Q: The target is a restriction endonuclease domain-containing protein from unclassified Gemmatimonadota, possibly just one domain of it. Its sequence is: MSYVLKLRDVIVGRSDLAQRDADRRTAHGAFRPGLGWELVEPIFALLPVGDVDASDEQRSRYRRARDTLALVLYAPNGALVETSRIDITPDAASSTGLTLDVGIVDETFWRR

The binder is a nanobody, numbered sequentially along its chain, and it starts as: EVQLVESGGGLVQAGGSLRLSCVASGIIISDDMMAWYRQPPGNERDWVATIILDIPTAADSVKGRFTVSRDNAKNTLYLQMNSLEPEDTATYYCWDVWSAIWGQGTLVTVSS

Computed backbone of the complex, before any changes:
């Protein structure tokens, strides 16, 4: 069962979001690219992984570009999941080499 | 009525250059995510280049040779194509991601 990340009608990719932290309101999982990934990958590459020296201006540019994408997360049942942040980063420990990391404000997601 | 109209295609020798234009009407594209795709004869459409905000990106196969840009005053998207190769032969389409509108295409033929 996969969560689906979309750019409008285009599937960017999928994740099971198997790693969840209810206290921080975050979830992450291996990210499986869809056909739309090539459209957005350069935006997520604006802040390379582990670049702790990035300036405030570089970080602001990244956040503006990412937020302008207006990506939407859908649950396996097709319902929209309200998010506060969506990041996709390289991760050698991930089975796909990529991790989807999301802040989730949707209370339905957190309920058991 | 919303339209995207490509122009600038034609026959060019390998190593040559062309600039494609995509004129938008019925919408303002100045902050939209816009892309160029191409369809080689007998094949699927392939992504070529994308611009969002002031950030151009390009597929690896054309990186360094093709540059996407936008002129907001003319509501026009451009693709500058340099060092053209026969495998660049295709019908080129512009696409406005937010409106999901495609142009009708312009044919580029690169002779060896």
């Amino acid at each position: 069962m996969s969560y689906v990340l979309k750019l409008r009608d285009v599937i960017v990719g999928r994740s099971d979001l198997a790693q969840r932290d209810a206290d921080r309101r975050t979830a992450h999982g291996a990210f499986r690219p869809g056909l739309g990934w090539e459209l957005v990958e350069p935006i997520f590459a604006l802040l390379p992984v582990g670049d702790v020296d990035a300036s405030d201006e570089q970080r602001s540019r990244y956040r503006r570009a990412r937020d302008t994408l207006a990506l939407v997360l859908y649950a396996p049942n097709g319902a929209l999941v309200e998010t506060s942040r969506i990041d996709i980063t390289p991760d050698a420990a991930s089975s796909t080499g990529l991790t989807l990391d999301v802040g989730i404000v949707d209370e339905t997601f957190w309920r058991r | 009525e919303v339209q995207l109209v490509e122009s600038g295609g034609g026959l060019v020798q390998a190593g040559g250059s062309l600039r494609l234009s995509c004129v938008a009407s019925g919408i303002i594209i100045s902050d939209d995510m816009m892309a160029w795709y191409r369809q080689p004869p007998g094949n699927e459409r392939d992504w070529v280049a994308t611009i969002i905000l002031d950030i151009p990106t390009a597929a690896d196969s054309v990186k360094g040779r093709f540059t996407v840009s936008r002129d907001n005053a003319k509501n026009t998207l451009y693709l500058q194509m340099n060092s053209l190769e026969p495998e660049d032969t295709a019908t080129y389409y512009c696409w406005d991601v937010w409106s999901a509108i495609w142009g009708q295409g312009t044919l580029v033929t690169v002779s060896s």

Where do they meet?

A: The target site combines helical residues (Glu38, Leu39, Val40, Pro42, Ile43, Leu46, Arg61, Arg64, Ala65, Thr68 and Leu69) with Leu7 and Val10 in strands and Arg8 in a loop. The nanobody brings all three CDR loops and its framework Tyr37 and Trp47. Every structure and binding change here is a computer prediction, with no laboratory measurement behind it. Each variant mutates the incumbent, the best binder so far, and is compared with it.

Q: What happens with Met33 to Leu in CDR1 and Ile52 to Thr in CDR2?

A: The pair is predicted to be damaging. Leu33 keeps the target's Leu39 and Leu69 but misses Leu7, which methionine reaches. Thr52 holds target Ile43 while giving up Thr68 and Leu69. Thinner hydrophobic packing is a likely cause, though either mutation could be responsible.

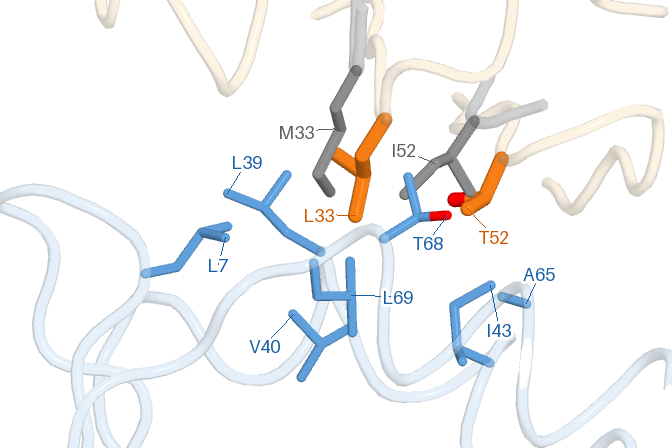
Met33 to Leu and Ile52 to Thr near target Leu7, Leu39, Ile43 and Leu69, with old side chains gray, new ones orange and target residues blue. In every panel, a dashed line is a polar contact in that particular model; the discussion ignores those that don't recur across predictions.

Q: And Asp54 to Asn, in CDR2?

A: This is predicted to be damaging. Asp54 only grazes the target's Arg61, yet the variant has no reliable bound structure. Losing a negative charge near that arginine may matter.

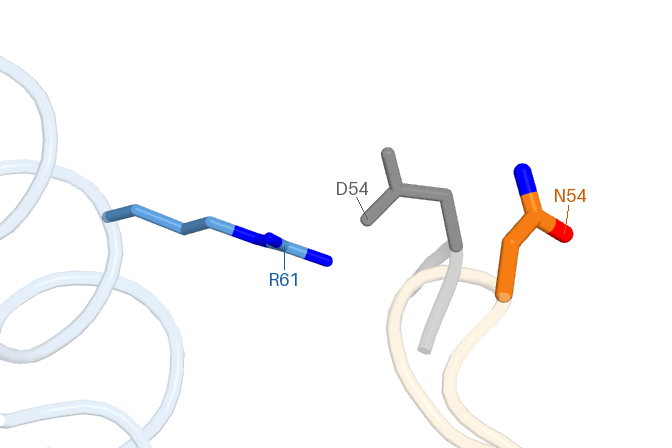
Asp54 to Asn beside target Arg61.

Q: What about its neighbour, Ile55 to Pro?

A: The prediction is severely damaging. Ile55 lies against target Ile43, Leu46 and Arg61, and with proline the complex becomes uncertain. Proline has less reach and constrains the backbone, either of which could unsettle CDR2.

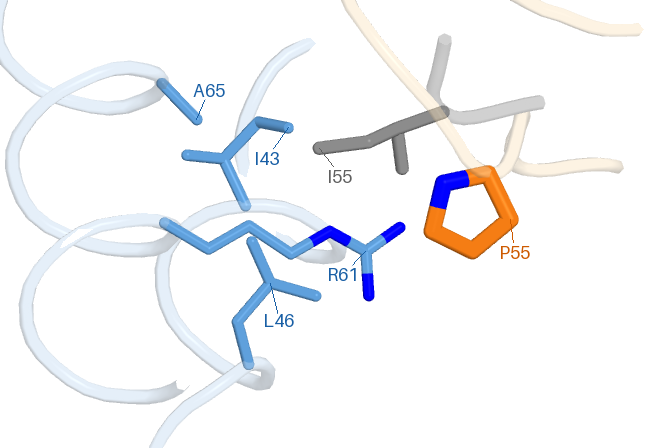
Ile55 to Pro, overlaid on the incumbent's pose, with target Ile43, Leu46 and Arg61.

Q: How does Met33 to Trp fare with Ile52 to Val?

A: Together they are predicted to be very damaging. The original residues cover the target's Leu7, Leu39, Ile43, Thr68 and Leu69, whereas the variant cannot be placed with confidence. Tryptophan may be too bulky, valine too short, or both.

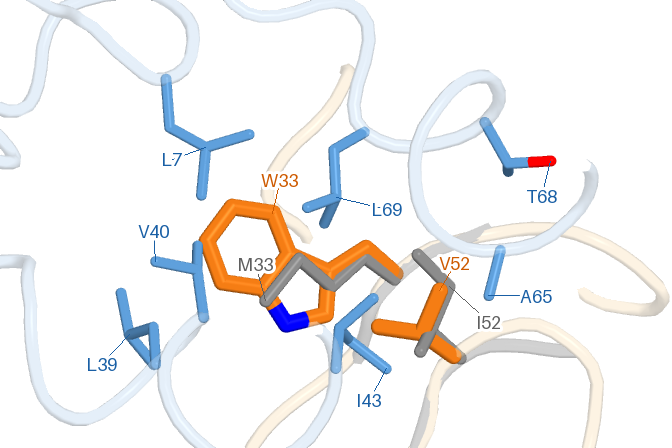
Met33 to Trp and Ile52 to Val, overlaid on the incumbent's pose, near target Leu7, Leu39, Ile43 and Leu69.

Q: What of Thr57 to Ser in CDR2 with Trp98 to Phe in CDR3?

A: This variant is predicted to be advantageous and becomes the incumbent. Serine meets target Pro42 as threonine does. Phe98 still rests on target Arg8, though without tryptophan's backbone hydrogen bond. These contacts do not explain the gain, and this variant cannot divide the credit.

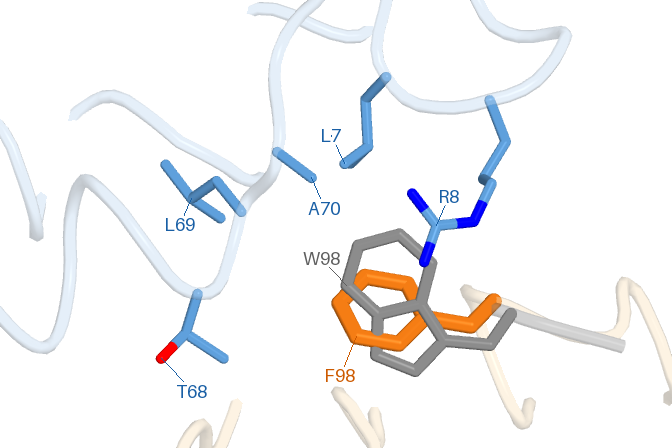
Trp98 to Phe among target Leu7, Arg8, Thr68 and Leu69.

Q: And Ser99 to His, in CDR3?

A: It is predicted to be advantageous, so His99 joins Ser57 and Phe98 in the incumbent. Neither serine nor histidine touches the target consistently. Elsewhere, binder Met33 loses target Leu69 and binder Tyr37 loses target Leu39, so the contacts leave the benefit unexplained.

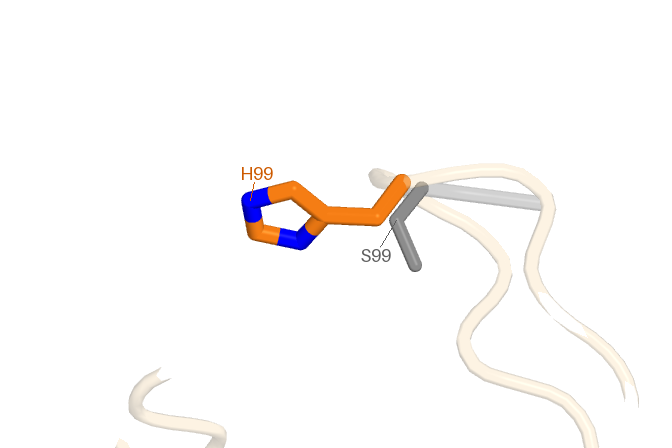
Ser99 to His, with no target residue near enough to show.

Q: What follows from Thr50 to Met and Leu53 to Glu, both in CDR2?

A: The combination is predicted to be severely damaging, and no dependable complex emerges. Thr50 just brushes target Leu39, while Leu53 sits against target Arg64, Ala65 and Thr68. Glutamate may suit that snug contact poorly despite the arginine, or methionine may crowd the interface.

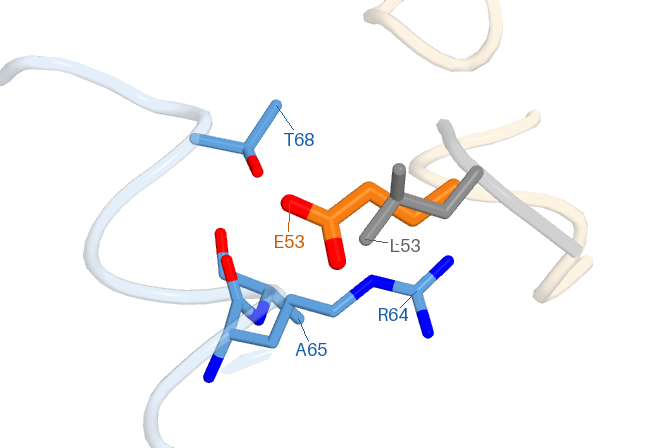
Leu53 to Glu, overlaid on the incumbent's pose, with target Arg64, Ala65 and Thr68.

Q: How about Val97 to Pro, in CDR3?

A: Proline here is predicted to be damaging. It touches target Leu7 just as valine does. Binder Tyr37 regains target Leu39, but binder Leu53 loses target Thr68, suggesting that a stiffer CDR3 shifts how the nanobody sits.

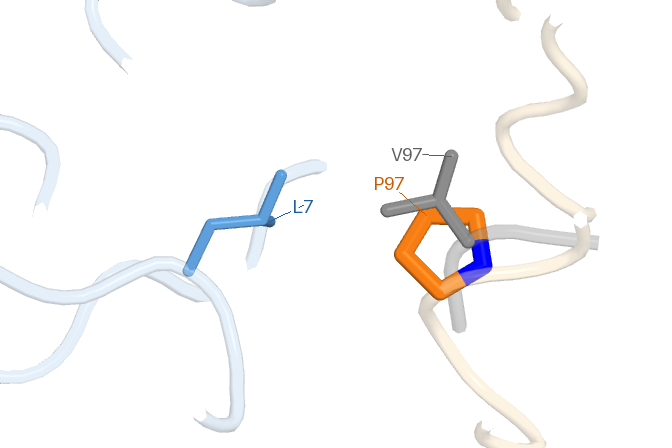
Val97 to Pro beside target Leu7.

Q: What does Leu53 to Phe do alongside Asp54 to Asn?

A: They are predicted to be highly damaging. Phe53 keeps target Ala65 and Thr68 but loses Arg64. Asp54 forms a salt bridge to target Arg61 in this incumbent, and neutral asparagine makes no lasting contact. Binder Ile52 also leaves target Thr68 and Leu69, and binder Ile55 leaves target Ile43, so much of CDR2 appears to loosen.

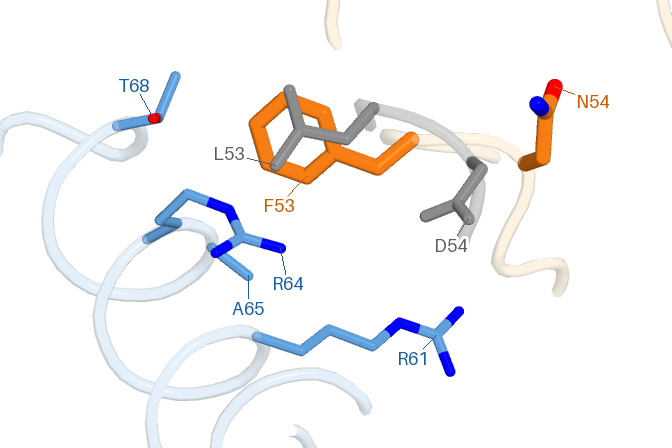
Leu53 to Phe and Asp54 to Asn with target Arg61, Arg64, Ala65 and Thr68.

Q: And Ile55 to Trp with Phe98 to Glu?

A: The predicted effect is very damaging. Trp55 keeps target Leu46 and Arg61 but trades Ile43 for Ala65. Phe98 by now packs against target Leu7, Arg8, Thr68 and Leu69; glutamate replaces all that with a salt bridge to Arg8. Binder Asp54 loses its own salt bridge, and binder Met33 loses target Leu39. The new charge pair apparently cannot offset these losses.

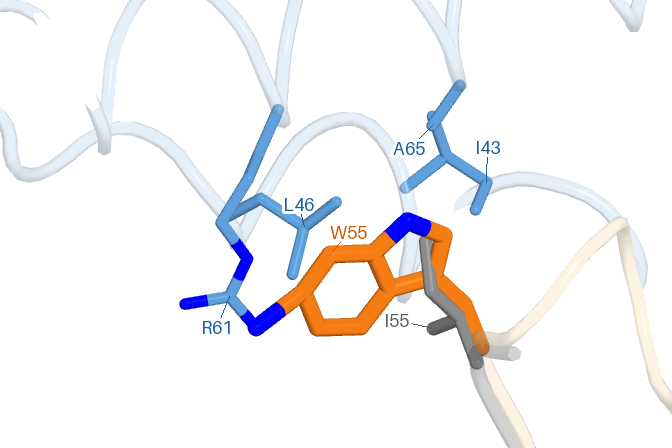
Ile55 to Trp among target Ile43, Leu46, Arg61 and Ala65.

Q: What about Met33 to Gln?

A: Glutamine is predicted to be severely damaging. Methionine nestles against the target's Leu7 and Leu39, and the variant has no trustworthy placement. Since the side chains are similar in length, putting a polar amide among leucines is the probable problem.

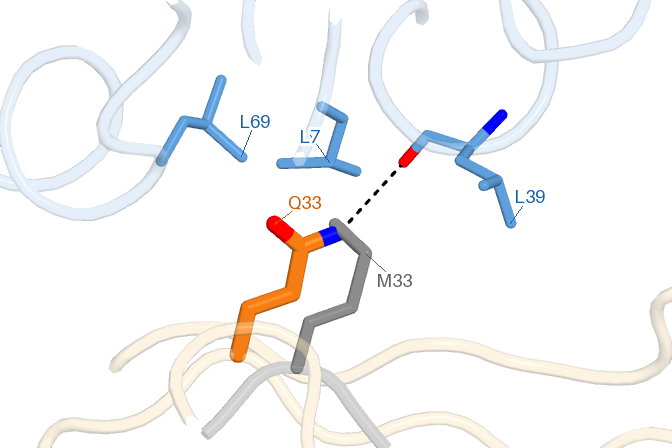
Met33 to Gln near target Leu7, Leu39 and Leu69.

Q: How do Ile52 to Gly and Leu53 to Tyr fare?

A: They are predicted to be highly damaging, leaving the binding arrangement unresolved. Glycine removes the side chain that covers target Ile43, Thr68 and Leu69. Tyrosine may also fit poorly where leucine meets target Arg64, Ala65 and Thr68.

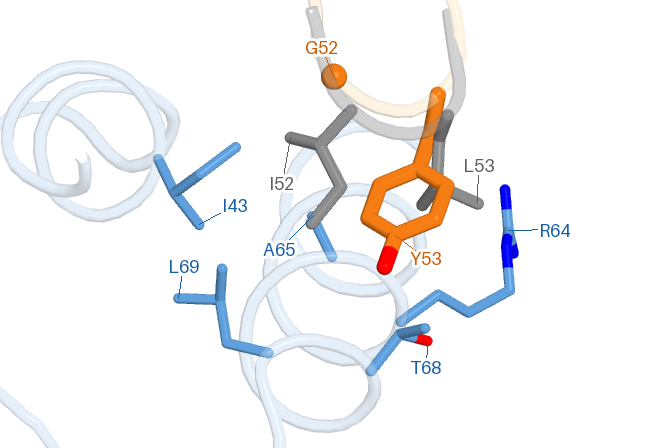
Ile52 to Gly and Leu53 to Tyr near target Ile43, Arg64, Ala65, Thr68 and Leu69.

Q: And Leu53 to Pro with Ser57 to Pro?

A: This pair is predicted to be very damaging. Leu53 lines the target helix from Arg64 to Thr68 and Ser57 touches target Pro42, but no convincing complex forms with the prolines. They plausibly distort CDR2.

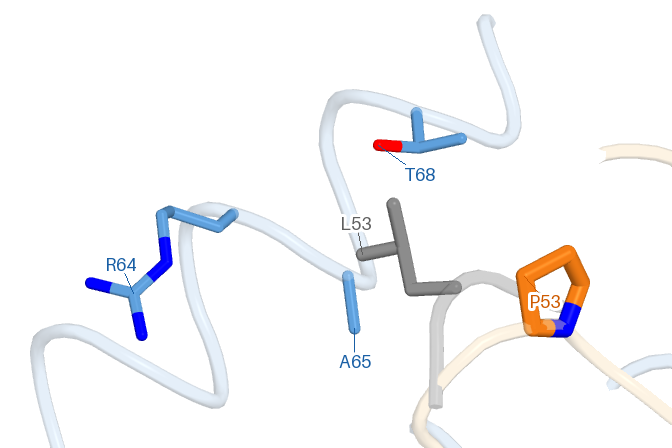
Leu53 to Pro with target Arg64, Ala65 and Thr68.

Q: What happens with Phe98 to Leu?

A: Leucine is predicted to be severely damaging. It touches target Arg8 and makes a backbone hydrogen bond there, but abandons Leu7, Thr68 and Leu69. Binder Met33 picks up target Leu69, while binder Leu53 loses target Thr68. Hydrophobicity alone seems insufficient without the breadth of a ring.

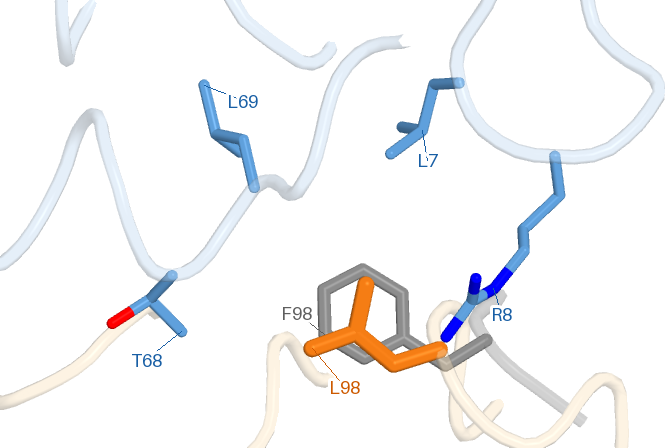
Phe98 to Leu among target Leu7, Arg8, Thr68 and Leu69.

Q: What of Asp31 to Glu with Met33 to Leu, both in CDR1?

A: These are predicted to be tolerated, with essentially no change, and the incumbent stays. Asp31 only skims target Thr68, whereas the longer glutamate forms a salt bridge with target Arg64. Leu33 keeps target Leu39 but again misses Leu7. The gain and loss may cancel.

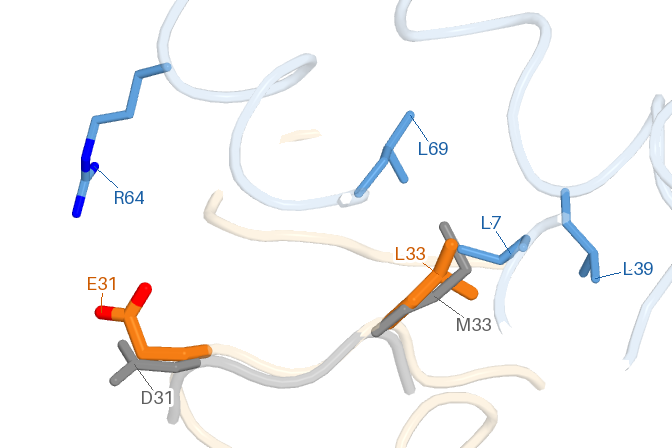
Asp31 to Glu and Met33 to Leu with target Leu7, Leu39 and Arg64.

Q: And Asp31 to Ile with Trp95 to Phe in CDR3?

A: The variant is predicted to be highly damaging. Neither new residue holds a contact, so Trp95's packing on target Val10 disappears. Binder Met33 swaps target Leu39 for Leu69, and binder Ile52 loses target Thr68. Binder Phe98 loses target Leu7 but gains a backbone hydrogen bond to Arg8. The smaller ring at 95 may undermine this packing, although Ile31 could contribute.

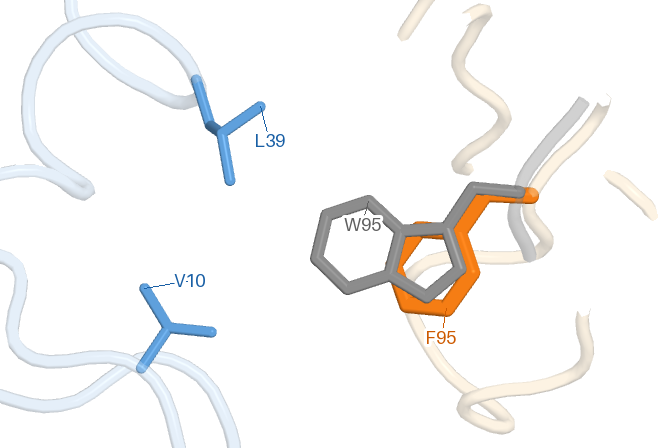
Trp95 to Phe near target Val10 and Leu39.

Q: What about Phe98 to Trp, restoring the starting residue?

A: The reversal is predicted to be damaging. Tryptophan meets the same target residues, Leu7, Arg8, Thr68 and Leu69, and binder Tyr37 regains target Leu39. The contacts offer no reason, but this isolated mutation does favor phenylalanine, perhaps for its shape.

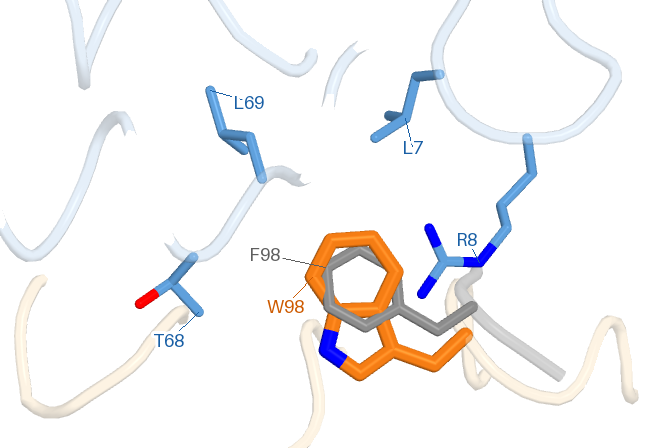
Phe98 to Trp among target Leu7, Arg8, Thr68 and Leu69.

Q: How does Met33 to Phe do with Ile52 to Leu?

A: The pair is predicted to be advantageous, and both enter the incumbent. Phe33 adds target Leu69 to Leu7 and Leu39, while Leu52 adds target Ala65 to Ile43, Thr68 and Leu69. Binder Tyr37 recovers target Leu39, and binder Phe98 gains a backbone hydrogen bond to target Arg8. Fuller packing seems to outweigh the loss of binder Asp54's salt bridge, though neither mutation can be credited alone.

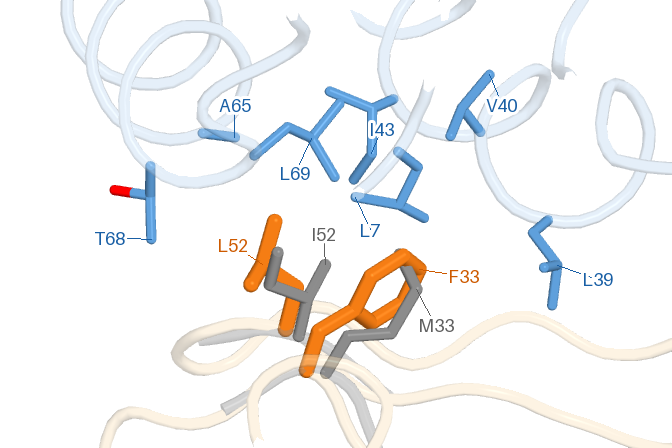
Met33 to Phe and Ile52 to Leu near target Leu7, Leu39, Ile43, Ala65 and Leu69.

Q: And Thr50 to Arg with Leu52 to Ala?

A: These are predicted to be severely damaging, with no credible bound structure. Alanine is probably too short to replace leucine against target Ile43, Ala65, Thr68 and Leu69. Arginine also introduces bulk and charge where threonine scarcely meets target Leu39.

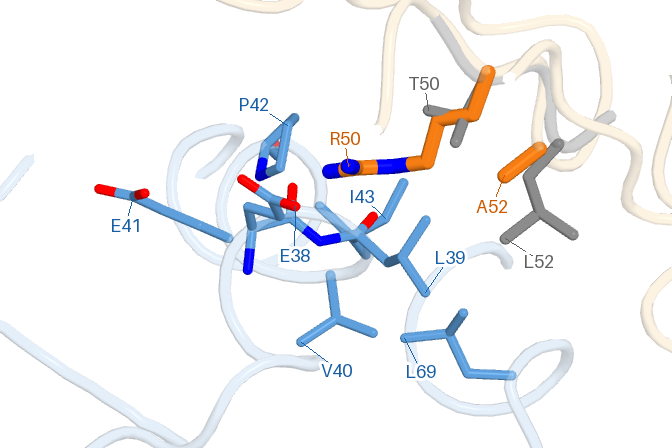
Thr50 to Arg and Leu52 to Ala, overlaid on the incumbent's pose, near target Leu39, Ile43 and Leu69.

Q: Which design comes out best overall?

A: The one carrying Met33 to Phe, Ile52 to Leu, Thr57 to Ser, Trp98 to Phe and Ser99 to His. It is predicted to be far better than the start, with a confidently modelled interface. Its sequence is: EVQLVESGGGLVQAGGSLRLSCVASGIIISDDFMAWYRQPPGNERDWVATILLDIPSAADSVKGRFTVSRDNAKNTLYLQMNSLEPEDTATYYCWDVFHAIWGQGTLVTVSS

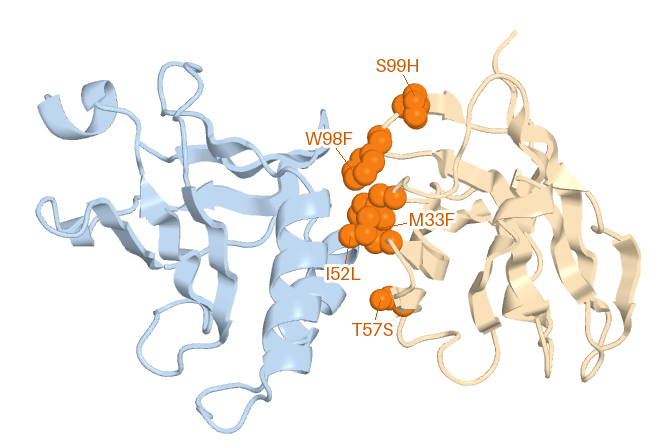
The whole final complex, with the target pale blue, the binder pale orange and side chains that differ from the start as orange spheres.

Q: What does this target want from a binder?

A: The predictions favor well-fitted hydrophobic cover over the target's Leu7, Leu39, Ile43 and Leu69. On the binder, that means a nonpolar side chain at 33 and a full-sized aliphatic one at 52, with Phe33 and Leu52 the best pairing seen. Position 98 prefers phenylalanine to tryptophan and especially to leucine.

Binder Leu53 and Ile55 line the target helix bearing Arg61 and Arg64, and Trp95 and Val97 cover target Val10 and Leu7. Binder Ser57 meets target Pro42, while framework Tyr37 and Trp47 meet target Leu39 and Glu38. Aspartate is favored over asparagine at 54, and His99 helps for reasons the contacts do not reveal.

The predictions argue against glutamine at 33, proline at 55 or 97, and trading packing for a salt bridge. Shrinking 52, enlarging 50 and replacing Leu53 also look unfavorable, although that evidence comes only from paired mutations.